Antibody Fv designs against the molybdopterin synthase sulfur carrier subunit

The target was the molybdopterin synthase sulfur carrier subunit, and the binder was an antibody Fv. All structures and changes in binding described here were computed by a structure prediction model; none was measured in the laboratory. Residues are numbered sequentially along each chain.

Target sequence: MTTVRYFAAAEEAAGVASETRSETTLDALRDALVADHAGLGAILPRCAVLVDGARHDDDLPLTGSETIDILPPFAGG

Starting design: VH: EVQLVESGGGLVQPGGSLRLSCATSGYKSDDYAVHWVRQAPGKGLEWVASIFNVPDYTNYNQRFKGRFTISLDKSKRTAYLQMNSLRAEDTAVYYCASQDDWILAYWGQGTLVTVSS VL: DIQMTQSPSSLSASVGDRVTITCRASQSVYYGGLNDLHWYQQKPGKAPKVLISYASGLQSGVPSRFSGSGSGTDFTLTISSLQPEDFATYYCQHLHNFISTFGQGTKVEIK

The first design combined four mutations: heavy-chain Ser29→Ala, Tyr32→Ser and Gln99→Ile, and light-chain Tyr31→Phe. Ser29 and Tyr32 had no steady contact with the target, Gln99 lightly touched target Pro73 and Ala75, and light-chain Tyr31 grazed target Arg46. The design performed on a par with the starting design in silico, which therefore remained the running best. Ser32 now brushed Ala75 and Ile99 still brushed Pro73, while Phe31 touched nothing steadily. The four side chains carried little of the modelled interface, which probably explains the small effect.

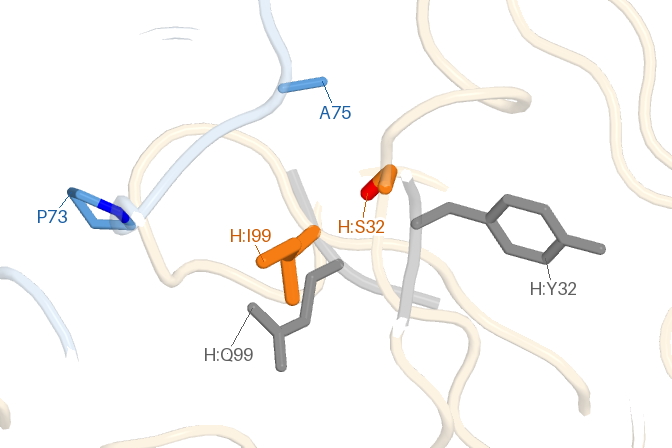
Heavy-chain Gln99→Ile and Tyr32→Ser near target Pro73 and Ala75, with the old side chains in gray, the new ones in orange and the target's residues in blue. Only one of the repeated predictions is pictured each time, with dashes for its possible hydrogen bonds; the text follows the consensus of the predictions, so the two can differ.

The second design changed heavy-chain Asp31→Asn and Trp102→Met, and light-chain Tyr31→Asp and Asn97→Leu. Heavy-chain Asp31 packed against target Ala8 and hydrogen-bonded to its backbone through its side chain. Trp102 packed against Arg46 and Pro73, with a side-chain hydrogen bond to the backbone of Arg46. Light-chain Tyr31 grazed Arg46, and Asn97 packed against Ala48 and Arg55 and hydrogen-bonded to Asp57. Predicted affinity increased, and all four mutations were carried forward. Asn31 kept its hydrogen bond, Met102 kept its packing but not its hydrogen bond, and Leu97 now packed against Cys47, Ala48 and Arg55. Leucine may suit the nonpolar Cys47 and Ala48 better than asparagine did, although the gain belongs to the group.

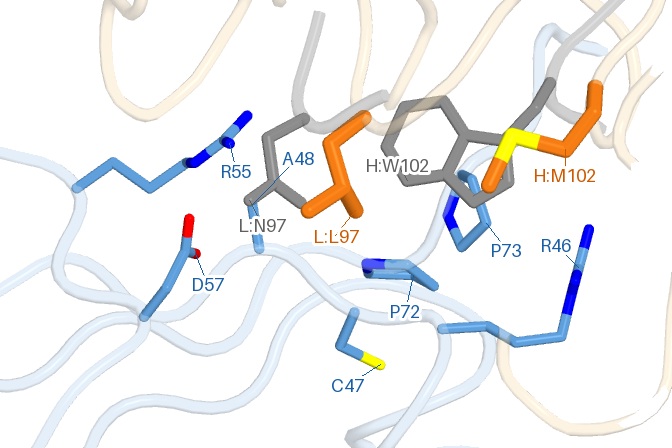
Light-chain Asn97→Leu and heavy-chain Trp102→Met, with target Arg46, Cys47, Ala48, Arg55, Asp57, Pro72 and Pro73.

Next came heavy-chain Ser29→Lys, Pro55→Arg and Tyr57→Trp, with light-chain Phe98→Leu. In the running best, Ser29 lightly touched target Ala8 and Gly76, and Pro55 packed against Phe7, Asp69 and Leu71. Tyr57 lay against Leu50, Arg55 and Leu71, and Phe98 against Ala48, Leu71 and Pro73. The result was a large predicted loss, and the mutations were dropped. The model no longer placed the antibody with confidence, so no new contacts can be described. A charged arginine in place of proline beside Phe7 and Leu71 is a plausible contributor, but this design cannot separate the four changes.

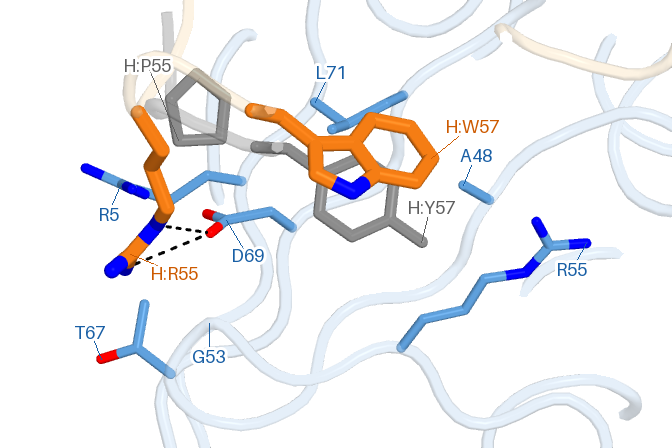
Heavy-chain Pro55→Arg and Tyr57→Trp, with target Arg5, Ala48, Gly53, Arg55, Thr67, Asp69 and Leu71.

The fourth design carried one mutation, heavy-chain Ser98→Asp. Ser98 made only slight contact with target Ala75. Predicted affinity was essentially unchanged, and Ser98 was retained. Asp98 had no steady contact with the target, and the loss of so small a touch would be expected to matter little.

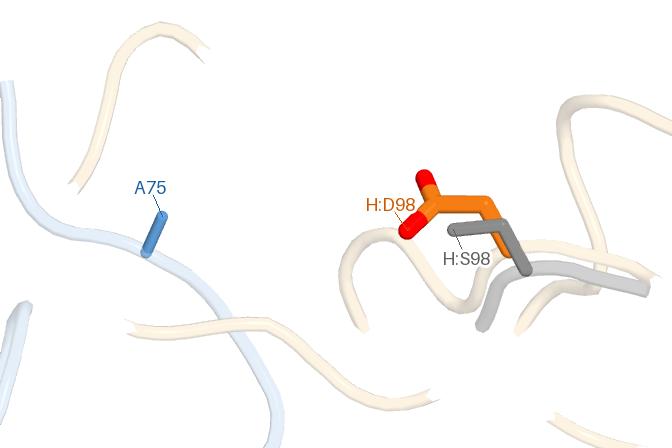
Heavy-chain Ser98→Asp near target Ala75.

Light-chain Phe98→Met was then tested alone. Phe98 packed against target Ala48, Leu71 and Pro73. This design underperformed the running best in silico, so Phe98 stayed. Met98 made no steady contact with the target. Methionine is also nonpolar, so the loss probably reflects the missing aromatic ring and its packing rather than a change in polarity.

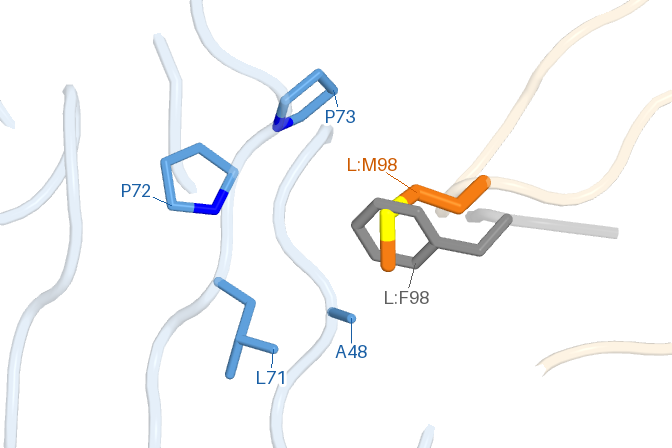
Light-chain Phe98→Met, with target Ala48, Leu71, Pro72 and Pro73.

Heavy-chain Pro55→Lys was likewise made by itself, replacing a proline that packed against target Phe7, Asp69 and Leu71. A large predicted loss followed, and the mutation was not kept. The model had no confidence in where the antibody sat, leaving no lysine contacts to interpret. Asp69 might have been expected to welcome a positive charge, but the cost of setting that charge among Phe7 and Leu71 may have been greater.

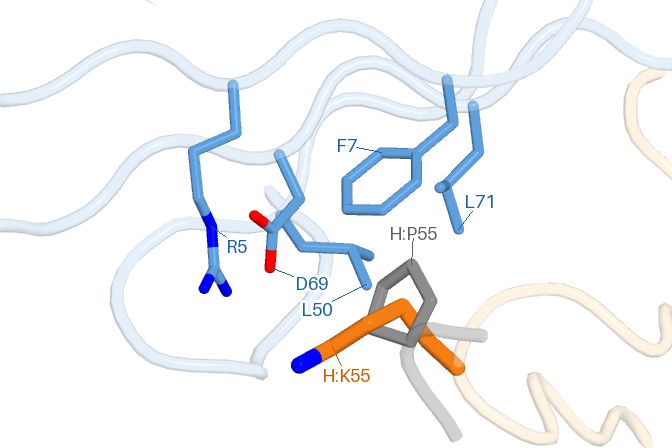
Heavy-chain Pro55→Lys, with target Arg5, Phe7, Leu50, Asp69 and Leu71.

The seventh design replaced heavy-chain Asp100, which grazed target Phe74 and Ala75, with glycine. It matched the running best in silico to within a negligible difference, and Asp100 was kept. Gly100 still brushed Ala75. Elsewhere, light-chain Asp31 gained a salt bridge with Arg46 and heavy-chain Gln99 a hydrogen bond to the backbone of Pro73, while light-chain Phe98 lost its packing on Ala48. These gains and losses may have offset one another.

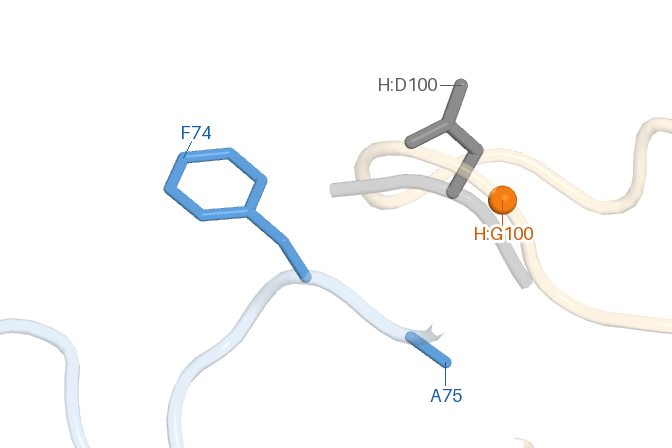
Heavy-chain Asp100→Gly near target Phe74 and Ala75.

Four mutations followed together: heavy-chain Ser29→Ala and Tyr57→Ile, and light-chain Asp31→Glu and Leu34→Val. Ser29 only grazed target Ala8 and Gly76, and light-chain Asp31 grazed Pro45 and Arg46. Tyr57 packed against Leu50, Arg55 and Leu71, and Leu34 against Arg46. Predicted affinity decreased sharply, and none of the four was carried forward. No trustworthy placement was obtained, so the new contacts are unknown. Removal of the aromatic ring at position 57 is one possible cause, though the group leaves this unproven.

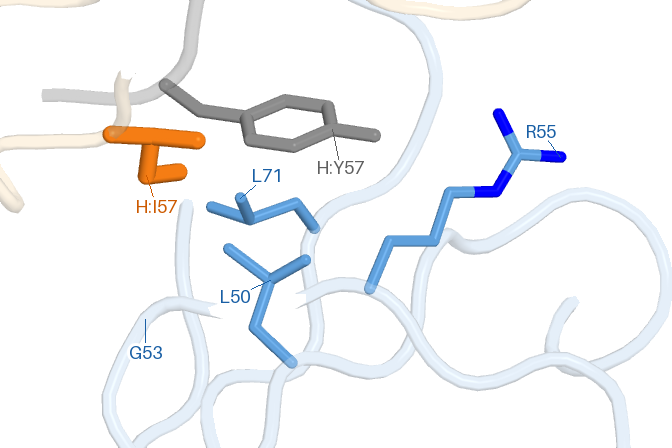
Heavy-chain Tyr57→Ile, with target Leu50, Gly53, Arg55 and Leu71.

The ninth design combined heavy-chain Tyr27→Ile, Pro55→Arg, Ser98→Val and Asp101→Ser. Tyr27 packed against target Ala75 and Gly76, Pro55 against Phe7, Asp69 and Leu71, and Ser98 touched Ala75 lightly. Asp101 formed a backbone-to-backbone hydrogen bond with Pro73. The design fell far below the running best in silico and was set aside. The modelled complex was again too uncertain to yield contacts. Arginine's charge beside nonpolar Phe7 and Leu71 could account for part of the loss, but the other three changes cannot be excluded.

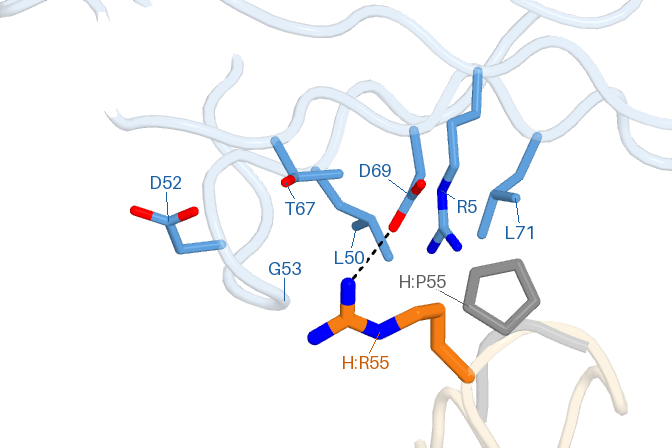
Heavy-chain Pro55→Arg, with target Arg5, Leu50, Asp52, Gly53, Thr67, Asp69 and Leu71.

Heavy-chain Met102→Trp restored the starting residue at a position where methionine packed against target Arg46 and Pro73. The change gave a predicted loss, and Met102 remained. Yet Trp102 packed against Arg46, Pro72 and Pro73 and regained the side-chain hydrogen bond to the backbone of Arg46. Light-chain Leu97 lost its packing on Cys47, but the contacts as a whole do not explain the result.

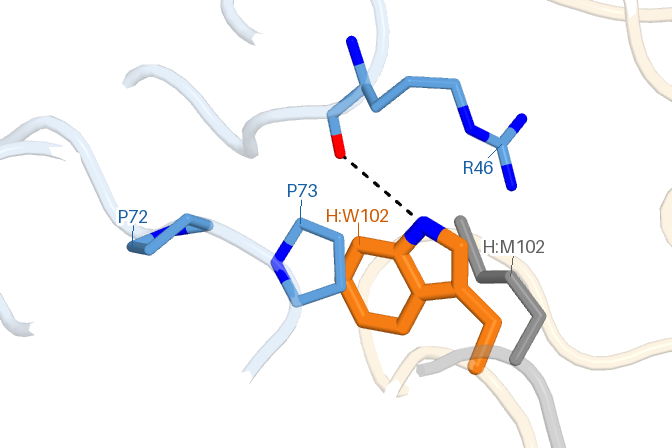
Heavy-chain Met102→Trp, with target Arg46, Pro72 and Pro73.

The eleventh design contained heavy-chain Gln99→Tyr and Asp101→Trp, and light-chain Tyr54→Gln and Leu97→Tyr. Gln99 and Asp101 made backbone-to-backbone hydrogen bonds with target Ala75 and Pro73, respectively. Tyr54 hydrogen-bonded to Arg46, and Leu97 packed against Cys47, Ala48 and Arg55. There was a large predicted loss, and all four residues reverted. With no reliable placement of the antibody, the new contacts could not be read. Three of the new side chains were bulkier, and crowding is a possible reason, but no single mutation can be blamed.

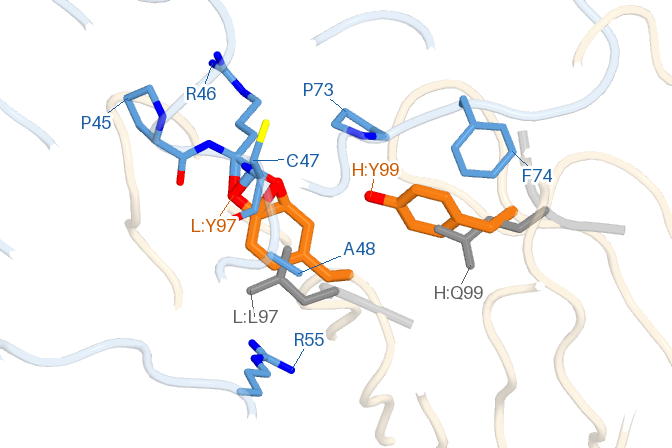
Light-chain Leu97→Tyr and heavy-chain Gln99→Tyr, with target Pro45, Arg46, Cys47, Ala48, Arg55, Pro73 and Phe74.

Heavy-chain Pro55→Val was tested as a single mutation, at the proline packed against target Phe7, Asp69 and Leu71. It outperformed the running best in silico and was carried forward. Val55 kept its packing on Phe7 and Leu71 but not on Asp69. Valine is small and nonpolar, which probably suits those two residues. Changes in heavy-chain contacts with Ala8, Gly76 and Gly77 accompanied the mutation, some gained and others lost.

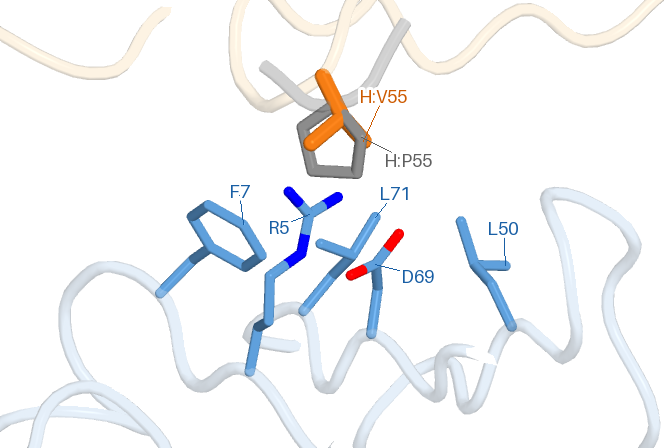
Heavy-chain Pro55→Val, with target Arg5, Phe7, Leu50, Asp69 and Leu71.

Light-chain Ser100→Ala altered a residue with no steady contact with the target. A predicted gain resulted, and Ala100 joined the running best. The alanine made no steady contact either, so the interface offers no explanation. An indirect effect within the antibody is possible but was not resolved.

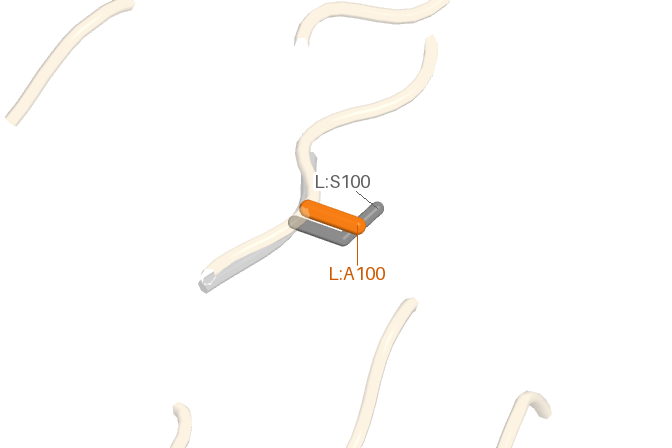
Light-chain Ser100→Ala, with no target residue close enough to be drawn.

The next design joined heavy-chain Tyr32→Phe and Phe52→Leu to light-chain Gly32→Pro and Asp36→Glu. Heavy-chain Tyr32 brushed target Ala75 and Gly76, while Phe52 packed against Leu71, Pro72 and Ala75. Light-chain Gly32 and Asp36 each grazed Arg46. The design underperformed in silico, and its mutations were discarded. Leu52 packed against Leu71 and Phe74, and Pro32 against Pro45 and Arg46, whereas Glu36 lost steady contact. Several heavy-chain contacts with Gly77 also changed or disappeared, which may have contributed, but the cause cannot be assigned to one mutation.

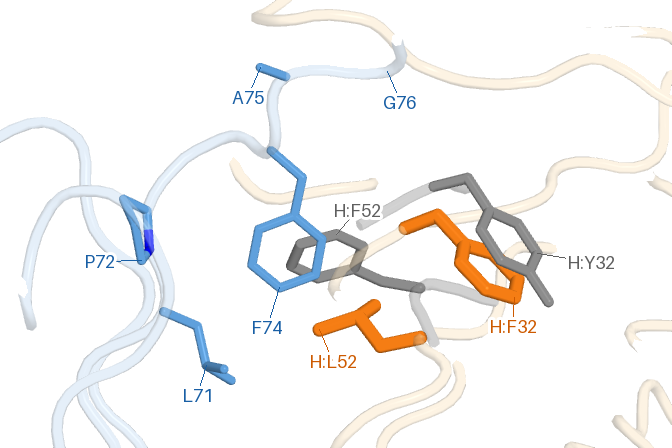
Heavy-chain Phe52→Leu and Tyr32→Phe, with target Leu71, Pro72, Phe74, Ala75 and Gly76.

Heavy-chain Phe52→Val and Val54→Pro were then combined with light-chain Gly32→Asn and Leu34→Tyr. Phe52 packed against target Leu71, Pro72 and Ala75, and Val54 against Phe7 and Leu71. Light-chain Gly32 and Leu34 only brushed Arg46. Predicted affinity increased, and all four mutations entered the running best. Val52 packed against Phe74 and Pro54 against Phe7. Asn32 now packed against Pro45 and Arg46, and Tyr34 against Arg46. The larger light-chain side chains may have helped by covering more of Arg46, but the mutations were not separated.

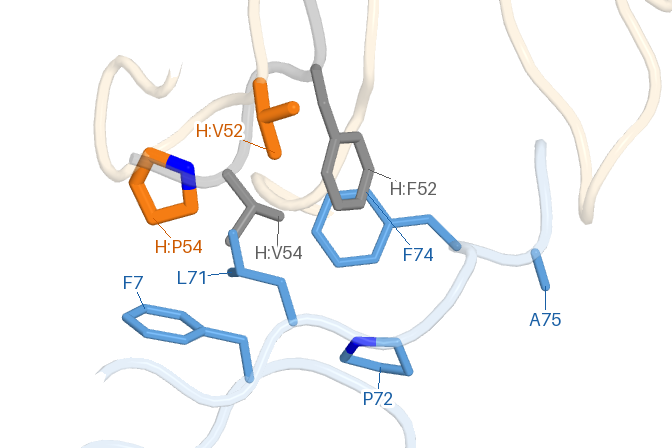
Heavy-chain Phe52→Val and Val54→Pro, with target Phe7, Leu71, Pro72, Phe74 and Ala75.

The sixteenth design introduced heavy-chain Asn31→Asp and Val52→Ser, with light-chain Tyr34→Ile and Leu97→His. Asn31 packed against target Ala8 and Phe74, Val52 against Phe74, Tyr34 against Arg46, and Leu97 against Cys47, Ala48 and Arg55. The outcome was a predicted loss, and the running best stood. Asp31, Ile34 and His97 kept their predecessors' packing partners, but Ser52 only grazed Leu71 and Phe74. Light-chain Asp31 also lost its salt bridge and backbone hydrogen bond to Arg46. That weakened hold on Arg46 may have outweighed a new salt bridge from heavy-chain Asp101.

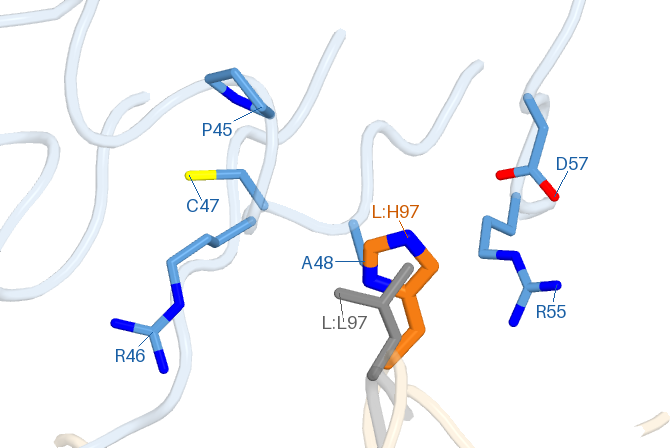
Light-chain Leu97→His, with target Pro45, Arg46, Cys47, Ala48, Arg55 and Asp57.

Heavy-chain Tyr57→Asp was examined alone, replacing a tyrosine packed against target Leu50, Arg55 and Leu71. Predicted affinity fell by a large margin, and Tyr57 was retained. Asp57 formed a salt bridge with Arg55 and still packed against Leu50, but contact with Leu71 was lost. The new charge pair apparently did not repay the loss of a large aromatic side chain beside two leucines.

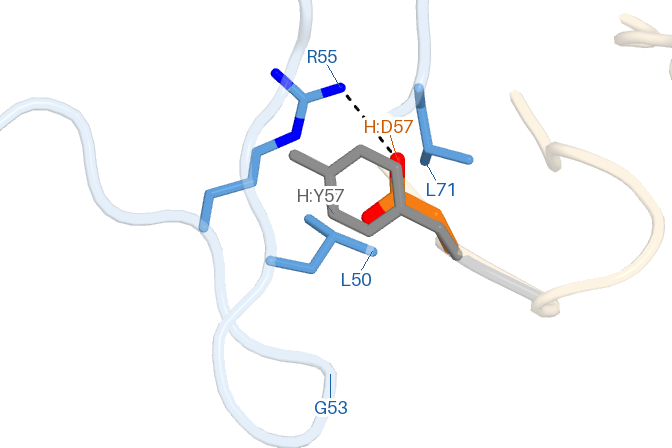
Heavy-chain Tyr57→Asp, with target Leu50, Gly53, Arg55 and Leu71.

The eighteenth design combined heavy-chain Lys28→Glu, Tyr57→Trp and Asp100→Leu with light-chain Leu97→Tyr. Lys28 packed against target Gly77, and Tyr57 against Leu50, Arg55 and Leu71. Asp100 packed against Gly76 and hydrogen-bonded to its backbone through its side chain, while Leu97 packed against Cys47, Ala48 and Arg55. A predicted loss was recorded, and the mutations were not adopted. Trp57 and Tyr97 kept the earlier packing, but Glu28 merely brushed Gly77. Leu100 packed against Ala75 and Gly76 without the hydrogen bond, as its nonpolar side chain cannot form one. That may be part of the reason.

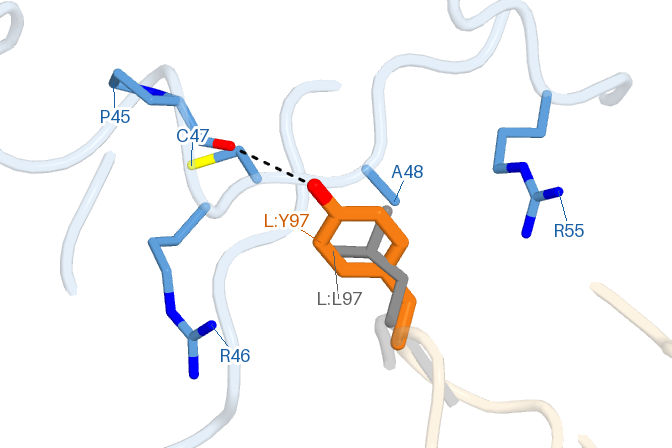
Light-chain Leu97→Tyr, with target Pro45, Arg46, Cys47, Ala48 and Arg55.

The overall best was therefore the design that had added heavy-chain Val52 and Pro54 and light-chain Asn32 and Tyr34 to the earlier gains. It far outperformed the starting design in silico, with a confidently modelled interface.

Final design: VH: EVQLVESGGGLVQPGGSLRLSCATSGYKSDNYAVHWVRQAPGKGLEWVASIVNPVDYTNYNQRFKGRFTISLDKSKRTAYLQMNSLRAEDTAVYYCASQDDMILAYWGQGTLVTVSS VL: DIQMTQSPSSLSASVGDRVTITCRASQSVYDNGYNDLHWYQQKPGKAPKVLISYASGLQSGVPSRFSGSGSGTDFTLTISSLQPEDFATYYCQHLHLFIATFGQGTKVEIK

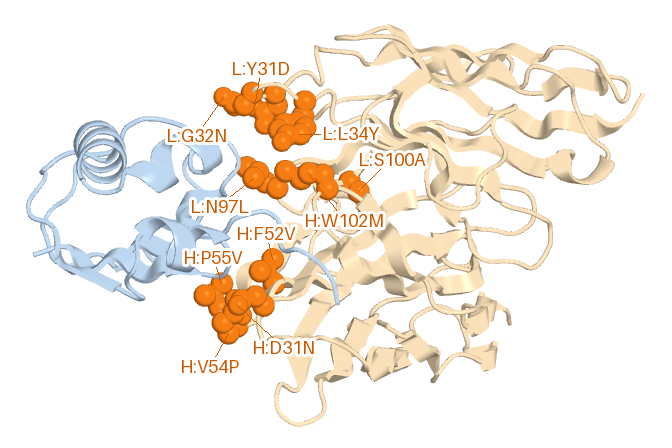
The whole final complex, with the target in pale blue, the binder in pale orange and the side chains that differ from the start as orange spheres.

Taken together, the predictions favor a binder that sets small nonpolar and aromatic side chains against the target's nonpolar surface and acidic or polar ones around Arg46. The clearest lessons concern heavy-chain positions 55 and 57. Position 55, facing Phe7 and Leu71, favored valine over proline; lysine alone brought a large predicted loss, and both groups containing arginine fared as badly. Position 57, beside Leu50, Arg55 and Leu71, favored tyrosine. Aspartate alone was strongly unfavorable there, and the groups containing tryptophan or isoleucine also lost, though those substitutions were never isolated. Methionine was preferred to tryptophan at heavy-chain position 102, for reasons the contacts leave unclear. On the light chain, Phe98 should be kept for its packing on Ala48 and Leu71, since methionine was a poor substitute. Leu97 suits the surface formed by Cys47, Ala48 and Arg55, but the evidence for it comes only from grouped mutations. The same caution applies to Asp31, Asn32 and Tyr34, which surround Arg46 in the final model, where Asp31 and Asp36 both form salt bridges with it. Heavy-chain Val52 and Pro54, against Phe74 and Phe7, also arrived as part of a group. Heavy-chain Ser98 appeared tolerant of aspartate, and Asp100 of glycine, at least in the earlier background where each was tested. Above all, the predictions advise against placing charge at heavy-chain positions 55 and 57, even where an oppositely charged target residue lies nearby.